# Side-chain swaps in a minibinder against a DUF4304 protein

The target was a DUF4304 domain-containing protein from Bacteroidota.

Target sequence: MIDSDKFQNFVKRTFSFLVTEYGMTLDKEKINGNAFYDIQFRDKDKVISVSLENIENYFQVILFNLNNGQLPDYDDKTRTIHLTELNKKFLTALDKKEFEDNDRQFADIVTEDKTEKQILKSAKDLRLCLKQMNSKRGLPTT

Starting minibinder: GYEIKKKTITIGDKEITLDIQKDLDNPDKPNQIVKVTPSGPLTPNQQEQLDETLEAFPRRHRR

Predicted complex (target, then binder):
């Protein structure tokens, strides 16, 4: 199990590009003991949730499309998209140079364990996905 | 058949034992928490955090 402070600090560092490059706000930090963590970044259109369920070590990044500023239900598949789905949509056609350029933005981040490596990989993937989404002037839709 | 594994989590000053069931006949089915045993009475805030955690557990495996 990863400690809550370690998770919070590493996520804030690796996903800081959401604030600095995309103008999002760190909106919520939900810490339920050592069992469940959810760090949420928000703007007017979306929430990006970075969460770890620490019972079976299940890490997720989820984009929620807001409806009138309200967070949709987790099970609403028309307004939720998991990072794995974003990756399939936006990363499959990118060349090696795009991945290499993106990796350089994270070069100063050192990982200590498998969970941190998973978090960092997800931050790298999300940054590329958002770059592609902004090139198409929109969020992923149904 | 089923297999039960126990795992301990902490919320505040309480230890909570979770009995986690794996369906051995359907191994792709998500595990389920079938028993929750706190070390003592939970405060309302601790109960809320536990409830949120238990709601998140099966949802994280459904996609």
């Amino acid at each position: 199990m990863i400690d809550s402070d370690k998770f919070q600090n590493f996520v804030k560092r690796t996903f800081s590009f959401l604030v600095t490059e995309y103008g999002m706000t760190l909106d919520k930090e939900k810490i339920n003991g050592n069992a469940f963590y959810d760090i949420q970044f928000r703007d007017k259109d979306k929430v990006i949730s970075v969460s770890l369920e620490n019972i079976e070590n299940y890490f997720q990044v989820i984009l929620f499309n807001l409806n009138n500023g309200q967070l949709p239900d987790y099970d609403d598949k028309t307004r939720t998209i998991h990072l794995t789905e974003l990756n399939k949509k936006f990363l499959t056609a990118l060349d090696k140079k795009e991945f290499e350029d993106n990796d350089r933005q994270f070069a100063d981040i050192v990982t200590e364990d498998k969970t941190e490596k998973q978090i960092l990989k997800s931050a790298k993937d999300l940054r590329l996905c958002l770059k592609q989404m902004n090139s198409k002037r929109g969020l992923p839709t149904t | 058949g089923y297999e039960i594994k126990k795992k301990t989590i902490t919320i505040g000053d309480k230890e909570i034992t979770l009995d986690i069931q794996k369906d051995l006949d359907n191994p792709d089915k998500p595990n389920q928490i079938v028993k929750v045993t706190p070390s003592g009475p939970l405060t309302p805030n601790q109960q809320e955090q536990l409830d949120e955690t238990l709601e998140a557990f099966p949802r994280r495996h459904r996609r």

All structures and binding effects described here were computed, not measured.

## 1. I20L, N31S and E52D

The first variant combined I20L, N31S and E52D. In the binder, strand residue I20 grazed the target's I55 and E56, loop residue N31 hydrogen-bonded to E56, and helix residue E52 made a salt bridge to K30 and a hydrogen bond to N32.

Predicted binding was essentially unchanged, and the starting design remained the baseline. L20 packed on target I55, S31 still bonded to E56, and D52 kept the salt bridge, though not the bond to N32. These conservative swaps probably preserved the chemistry that mattered.

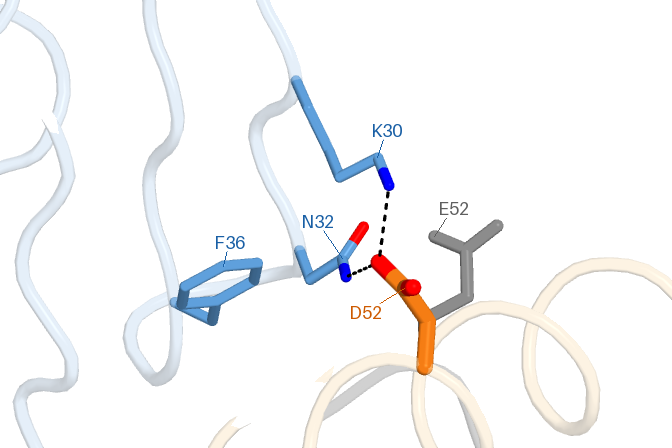
E52D beside target K30, N32 and F36, with the old side chain in gray, the new one in orange and target residues in blue. In every panel, a dashed line is a polar contact in that particular model; the description keeps to bonds found in a majority of the models.

## 2. K7L, I20M and R59K

Binder K7, in the first strand, packed on target M1 and I55 and hydrogen-bonded to the I55 backbone. It was swapped to leucine, alongside I20M and R59K; the helical R59 had rested on target Y74.

Predicted binding was weaker, so the swaps were dropped. M20 packed on target I55 and E56, but L7 only brushed I55, and K59 lost its hold on Y74. Leucine has no side-chain donor to replace lysine's amine, which may have contributed.

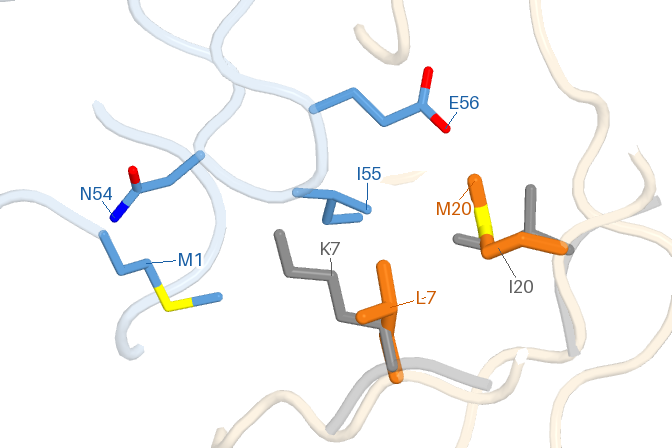
K7L and I20M with target M1, N54, I55 and E56.

## 3. N31S

N31S was next tested alone, shortening the binder loop residue that packed on and hydrogen-bonded to target E56.

The baseline stood, as predicted binding hardly moved. Serine kept a hydrogen bond to E56, suggesting that a small donor sufficed. Elsewhere, binder F57 lost its packing on target E53 and binder R60 its backbone bond to Y58, without evident cost.

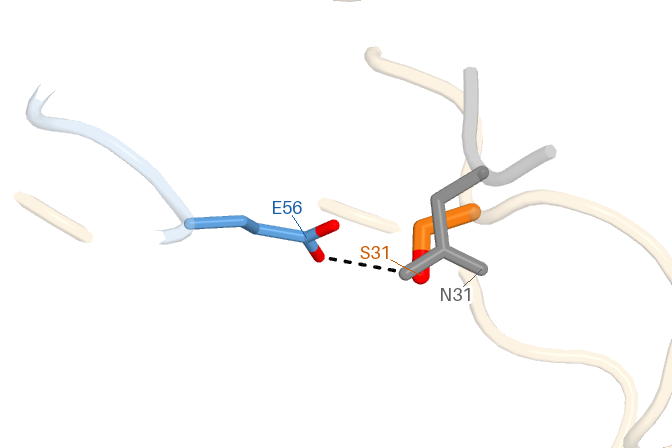
N31S next to target E56.

## 4. E52A, A56S and R63M

This variant made the swaps E52A, A56S and R63M. Binder E52 had paired with target K30, and A56 lay against F36. The terminal R63 had hydrogen-bonded to target T80 and H82 and formed a salt bridge with E85.

Predicted binding was much weaker, and the variant was discarded. A52 scarcely reached target K30 or N32, S56 still met F36, and M63 retained only packing on H82. Lost charge pairing and a hydroxyl beside an aromatic ring were both plausible costs, but could not be separated.

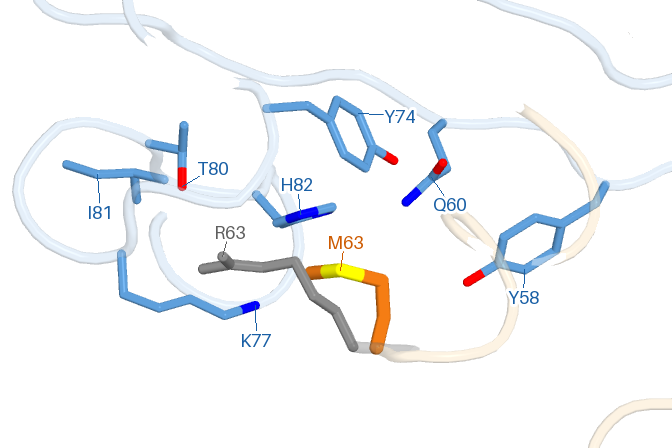
R63M with nearby target residues, including Y74, T80 and H82.

## 5. E52K

The single swap E52K reversed the charge of the binder residue that contacted target K30 and N32.

The result was weaker predicted binding, and glutamate was retained. K52 lost the salt bridge and only skimmed N32. New hydrogen bonds from binder Q49 and T53 to target G33 and N32 did not compensate. The target's positive K30 evidently favored an acidic partner.

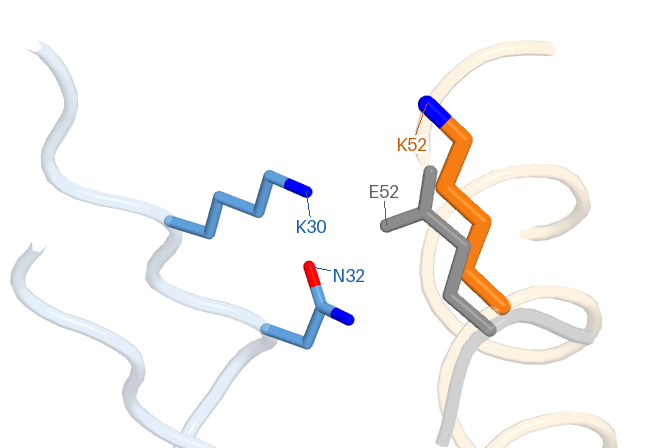
E52K facing target K30 and N32.

## 6. F57Y

F57Y added a hydroxyl to the binder helix's phenylalanine, which packed on target E53, I55 and E56.

No appreciable change in binding was predicted, and F57 stayed. Tyrosine gained a hydrogen bond to target E56 but gave up packing on E53, changes that may have offset each other.

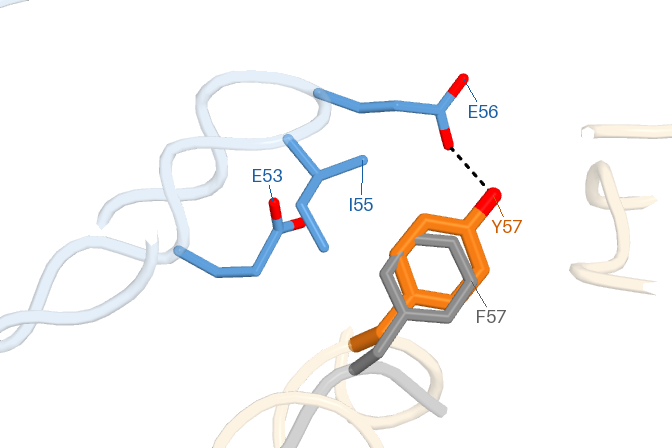
F57Y against target E53, I55 and E56.

## 7. I9H, L18W and H61K

The swaps were I9H, L18W and H61K. On the binder's strands, I9 packed on target A35 and L18 on I55, while H61 in the helix lightly touched Y58.

Predicted binding stayed level, and none was adopted. H9 spread over target N34, A35, N54 and I55, bonding to the N54 backbone. W18 stayed on I55, and K61 had no stable partner. Larger strand residues apparently fitted, although the added contacts brought no net benefit.

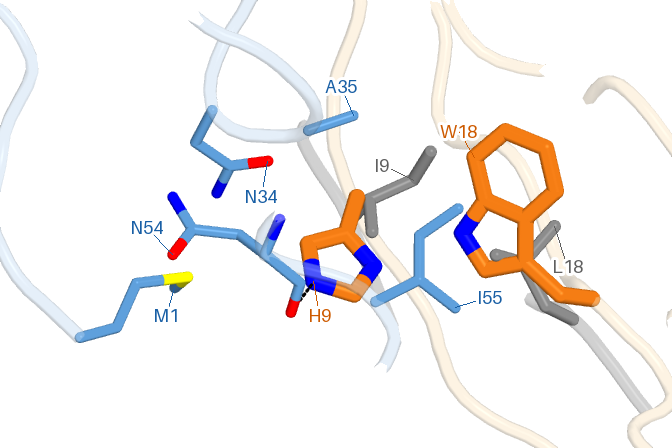
I9H and L18W near target N34, A35, N54 and I55.

## 8. K7I, I11H and Q49L

Here K7I was joined by I11H and Q49L. Binder K7 had engaged target M1 and I55, and strand residue I11 grazed N32 and G33. Helix residue Q49 packed on N32 and bonded to it through its own backbone.

The variant was set aside with weaker predicted binding. H11 and L49 both packed on target N32, but the hydrogen bonds at positions 7 and 49 were gone, and binder T53 lost its packing on A35 and F36. Replacing K7 had again accompanied a decline, though never in isolation.

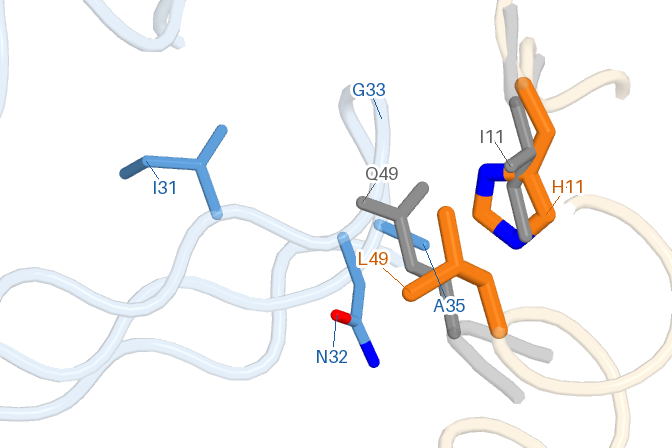
Q49L and I11H around target I31, N32, G33 and A35.

## 9. A56I, P58A and R63Q

This variant carried A56I, P58A and R63Q. Binder A56 sat on target F36, P58 had no lasting target contact, and R63 reached T80, H82 and E85.

Predicted binding was stronger, and all three swaps entered the baseline. I56 packed on target E53 as well as F36, A58 remained clear of the target, and Q63 traded the arginine's contacts for a hydrogen bond to Y74. Isoleucine may have filled space better, and removing proline may have steadied the helix, but neither was tested alone. The contacts of R63 appeared dispensable.

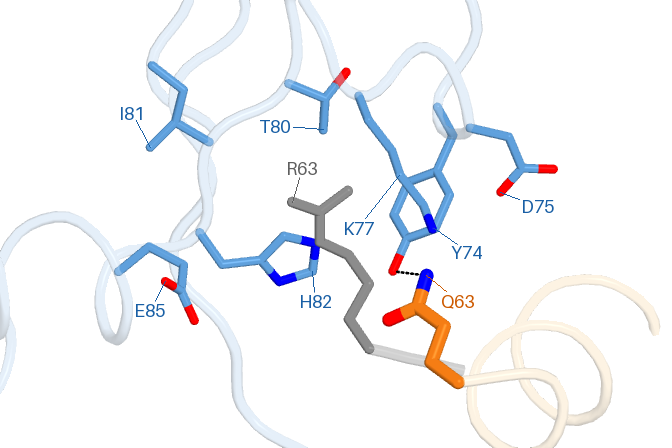
R63Q with surrounding target residues, including Y74, T80, H82 and E85.

## 10. T8V, T10H and R59I

T8V and T10H altered the binder's first strand, where T8 grazed target M1 and T10 paired backbone to backbone with N34. R59I replaced the arginine lying on target Y74.

These swaps left predicted binding about the same and were not kept. V8 still grazed M1, and H10 preserved the pairing, presumably because main-chain bonds depend little on the side chain. I59 left the target, so the Y74 contact seemed inessential.

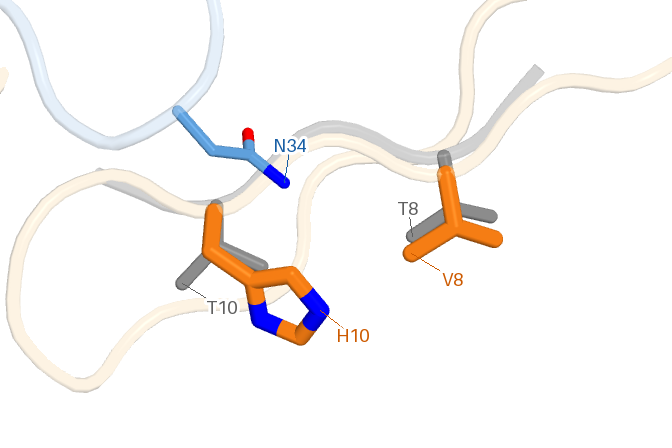
T10H and T8V beside target N34.

## 11. Q49I

Q49I was made alone. In the current baseline, binder Q49 packed on target N32 and hydrogen-bonded with both that residue and the backbone of I31.

Isoleucine gave stronger predicted binding and was carried forward. It kept only the packing on N32, while farther along the helix binder R60 gained a backbone bond to target Y58 and H61 packed on that ring. The branched side chain may have seated the helix better, since the local contacts alone did not explain the gain.

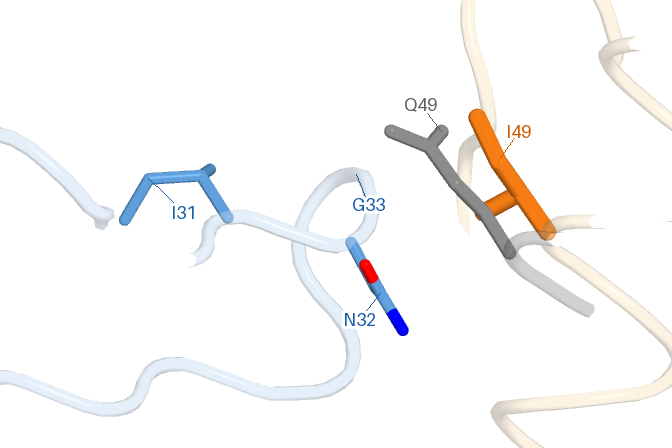
Q49I near target I31, N32 and G33.

## 12. I49V, E52K and R59K

The helix swaps I49V, E52K and R59K changed the binder residues contacting target N32, K30 and Y74, respectively.

Binding was predicted to be weaker, leaving the baseline as it was. V49 still packed on N32, but K52 lost the salt bridge and K59 only grazed Y74. Given its earlier effect alone, the charge reversal was the likeliest cause.

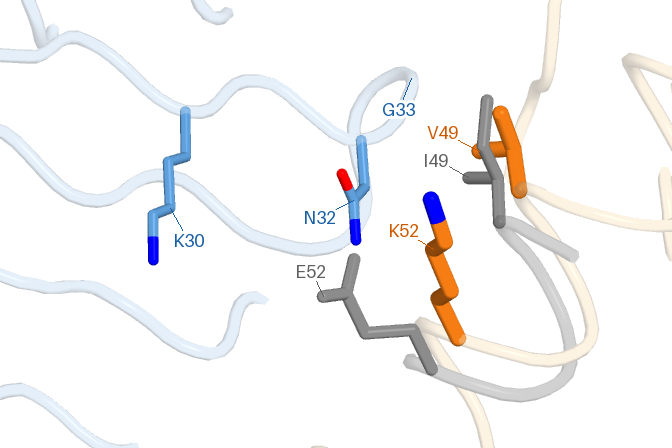
E52K and I49V with target K30, N32 and G33.

## 13. T10Q, R60H and H61R

This variant combined T10Q, R60H and H61R. Binder T10 bonded to target N34, and H61 bonded to E53 and packed on Y58. Binder R60 lay against target F36, Y58, Q60 and Y74, with side-chain hydrogen bonds to S51 and Q60.

Predicted binding was comparable, and the baseline held. Q10 maintained the backbone pairing. H60 kept target F36, Y58 and Q60 within reach, and R61 formed salt bridges with E53 and E56. Those charge pairs may have balanced the smaller footprint at position 60.

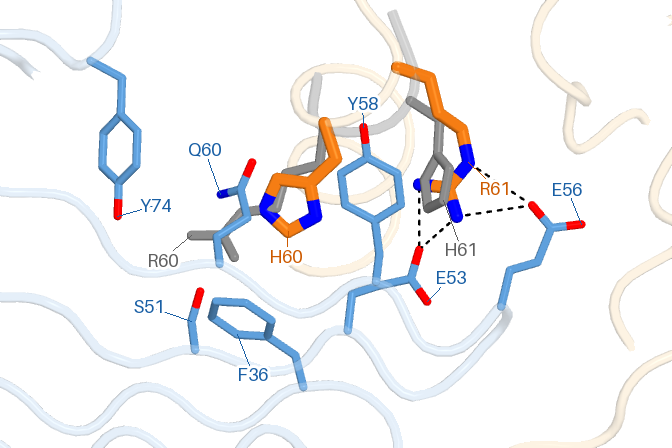
R60H and H61R among target F36, E53, E56, Y58 and Q60.

## 14. I9V, F57L and Q63I

The next swaps were I9V, F57L and Q63I. Binder I9 packed on target A35, F57 spanned E53, I55 and E56, and Q63 by now only brushed Y58.

Weaker predicted binding ruled the variant out. V9 touched target A35 and I55, L57 no longer reached E56, and I63 had no steady contact. Leucine may have covered this patch less well than an aromatic ring, although binder K7, R59 and R60 also lost contacts.

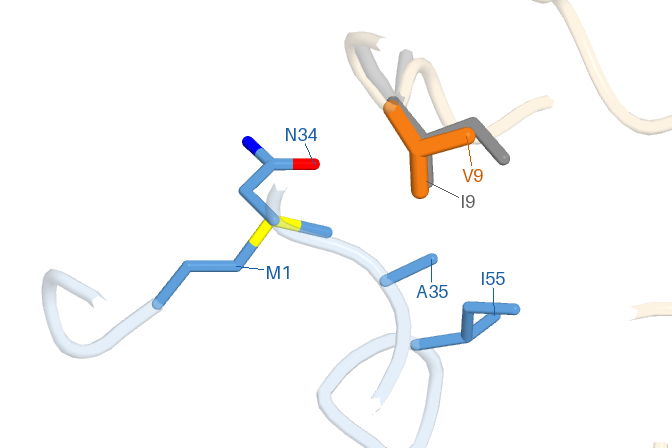
I9V with target M1, N34, A35 and I55.

## 15. I49Q, H61R and Q63R

I49Q and Q63R restored starting residues and were combined with H61R. Binder I49 had packed on target N32, H61 had engaged E53 and Y58, and Q63 had skimmed Y58.

There was little difference in predicted binding, so the baseline was retained. Q49 regained its backbone bond to target N32, R61 paired with E53 and E56, and R63 found no partner. The salt bridges might have masked the cost of giving up isoleucine.

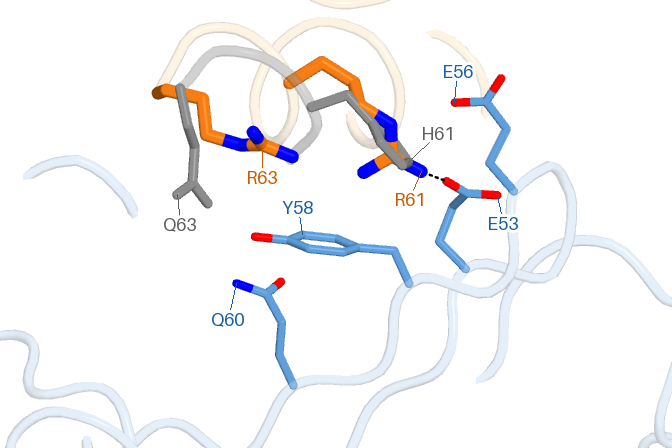
Q63R and H61R near target E53, E56, Y58 and Q60.

## 16. K7N, I49A and R62L

This variant introduced K7N, I49A and R62L. Binder K7 contacted target M1 and I55, I49 rested on N32, and R62, near the helix end, formed a salt bridge with D75.

Predicted binding became far weaker, and the swaps were rejected. N7 kept the bond to the target I55 backbone but lost the packing, A49 still touched N32, and L62 left the interface. Reduced bulk at positions 7 and 49 and the lost charge pair could each have contributed.

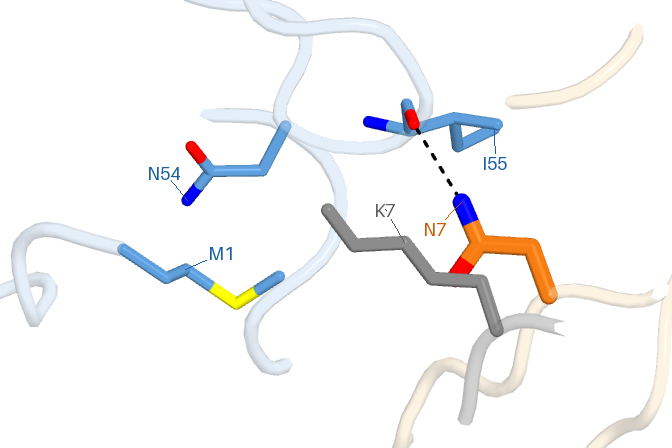
K7N beside target M1, N54 and I55.

## 17. D28G, E52D and R60M

D28G changed a binder loop residue with no steady target contact. With it came E52D, opposite target K30 and N32, and R60M, where arginine had packed on F36, Y58, Q60 and Y74 and made several hydrogen bonds.

The combination became the baseline, with stronger predicted binding. G28 stayed off the target, and D52 kept both the salt bridge and the hydrogen bond. M60 packed on target F36, E53, Y58 and Q60 without hydrogen bonds. Methionine may have suited this partly aromatic surface by avoiding the burial of a charge, though its contribution was not isolated.

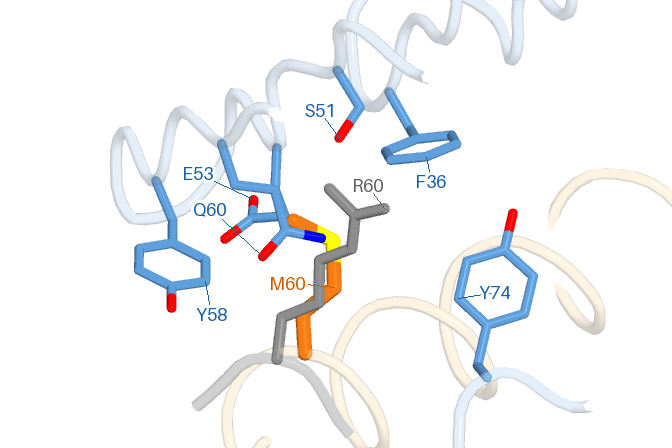
R60M among target F36, S51, E53, Y58, Q60 and Y74.

## 18. L18A, I49A and Q63M

L18A and I49A trimmed the binder side chains on target I55 and N32, while Q63M replaced a terminal residue that no longer had a stable contact.

Much weaker binding was predicted, and the baseline was unchanged. A18 lost the target, A49 still met N32, and M63 packed on D75 and H82. Uncovering target I55 was a plausible cost, but I49A had now featured in two large declines and was also suspect.

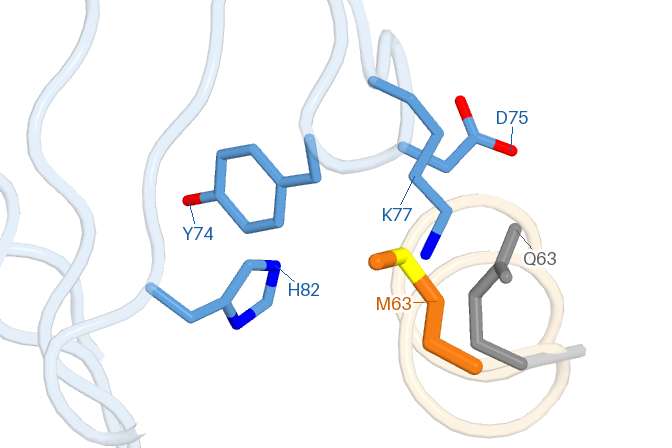
Q63M with target Y74, D75, K77 and H82.

## 19. I9L, I20N and F57Y

The swaps I9L, I20N and F57Y involved neighboring contacts. Binder I9 packed on target A35 and I55, I20 on E56, and F57 on E53, I55 and E56.

Predicted binding was substantially weaker, and the variant was not adopted. L9 and Y57 kept their packing, and N20 and Y57 both hydrogen-bonded to target E56, but binder K7 lost its bond to the I55 backbone. F57Y alone had been neutral on the starting design, which pointed tentatively to the strand swaps or to the combination.

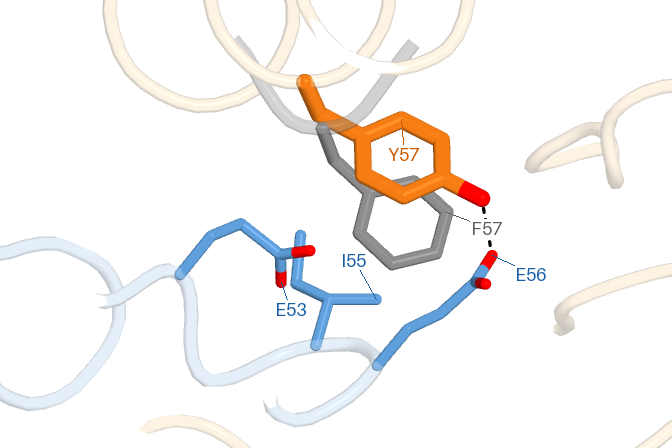
F57Y alongside target E53, I55 and E56.

## Final design and the target's preferences

The best design was variant 17, which carried D28G, Q49I, E52D, A56I, P58A, R60M and R63Q. Its predicted binding was far stronger than that of the starting design, and its interface was modelled with confidence.

Final minibinder: GYEIKKKTITIGDKEITLDIQKDLDNPGKPNQIVKVTPSGPLTPNQQEILDDTLEIFARMHRQ

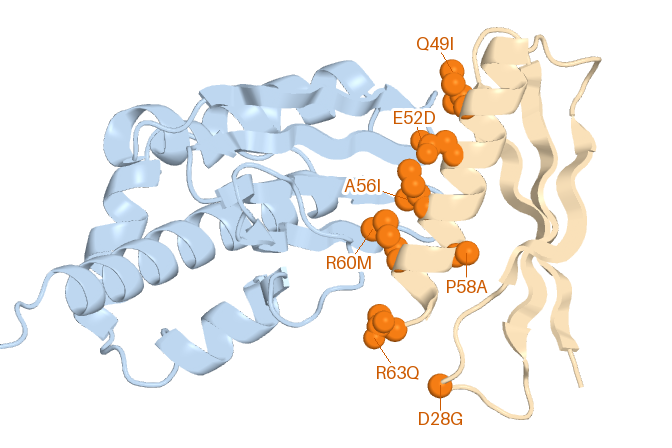
The final complex, with the target in pale blue, the binder in pale orange and side chains that differ from the start as orange spheres.

Along the binder helix, the predictions favored isoleucine at 49 against target N32 and an acid at 52 opposite K30, the two preferences supported by single swaps. Less directly, they favored substantial nonpolar residues at 56 and 60 over target F36 and its neighbors, and an aromatic ring at 57 across E53, I55 and E56.

On the binder's strands, they favored lysine at 7 bonding to the target I55 backbone, and hydrophobic residues at 9, 18 and 20 covering A35, I55 and E56. Position 10 paired with target N34 through its backbone and tolerated varied side chains. Hydrogen-bond donors at binder 31 and 61 suited the acidic E56 and E53, whereas position 63 needed no contact.

The predictions argued most clearly against a positive charge at binder 52. Replacing K7, placing alanine at 18 or 49, asparagine at 20, or leucine at 57 or 62 also accompanied weaker predicted binding, though only in combined swaps. Extra hydrogen bonds and salt bridges were not in themselves a reliable route to stronger predicted binding.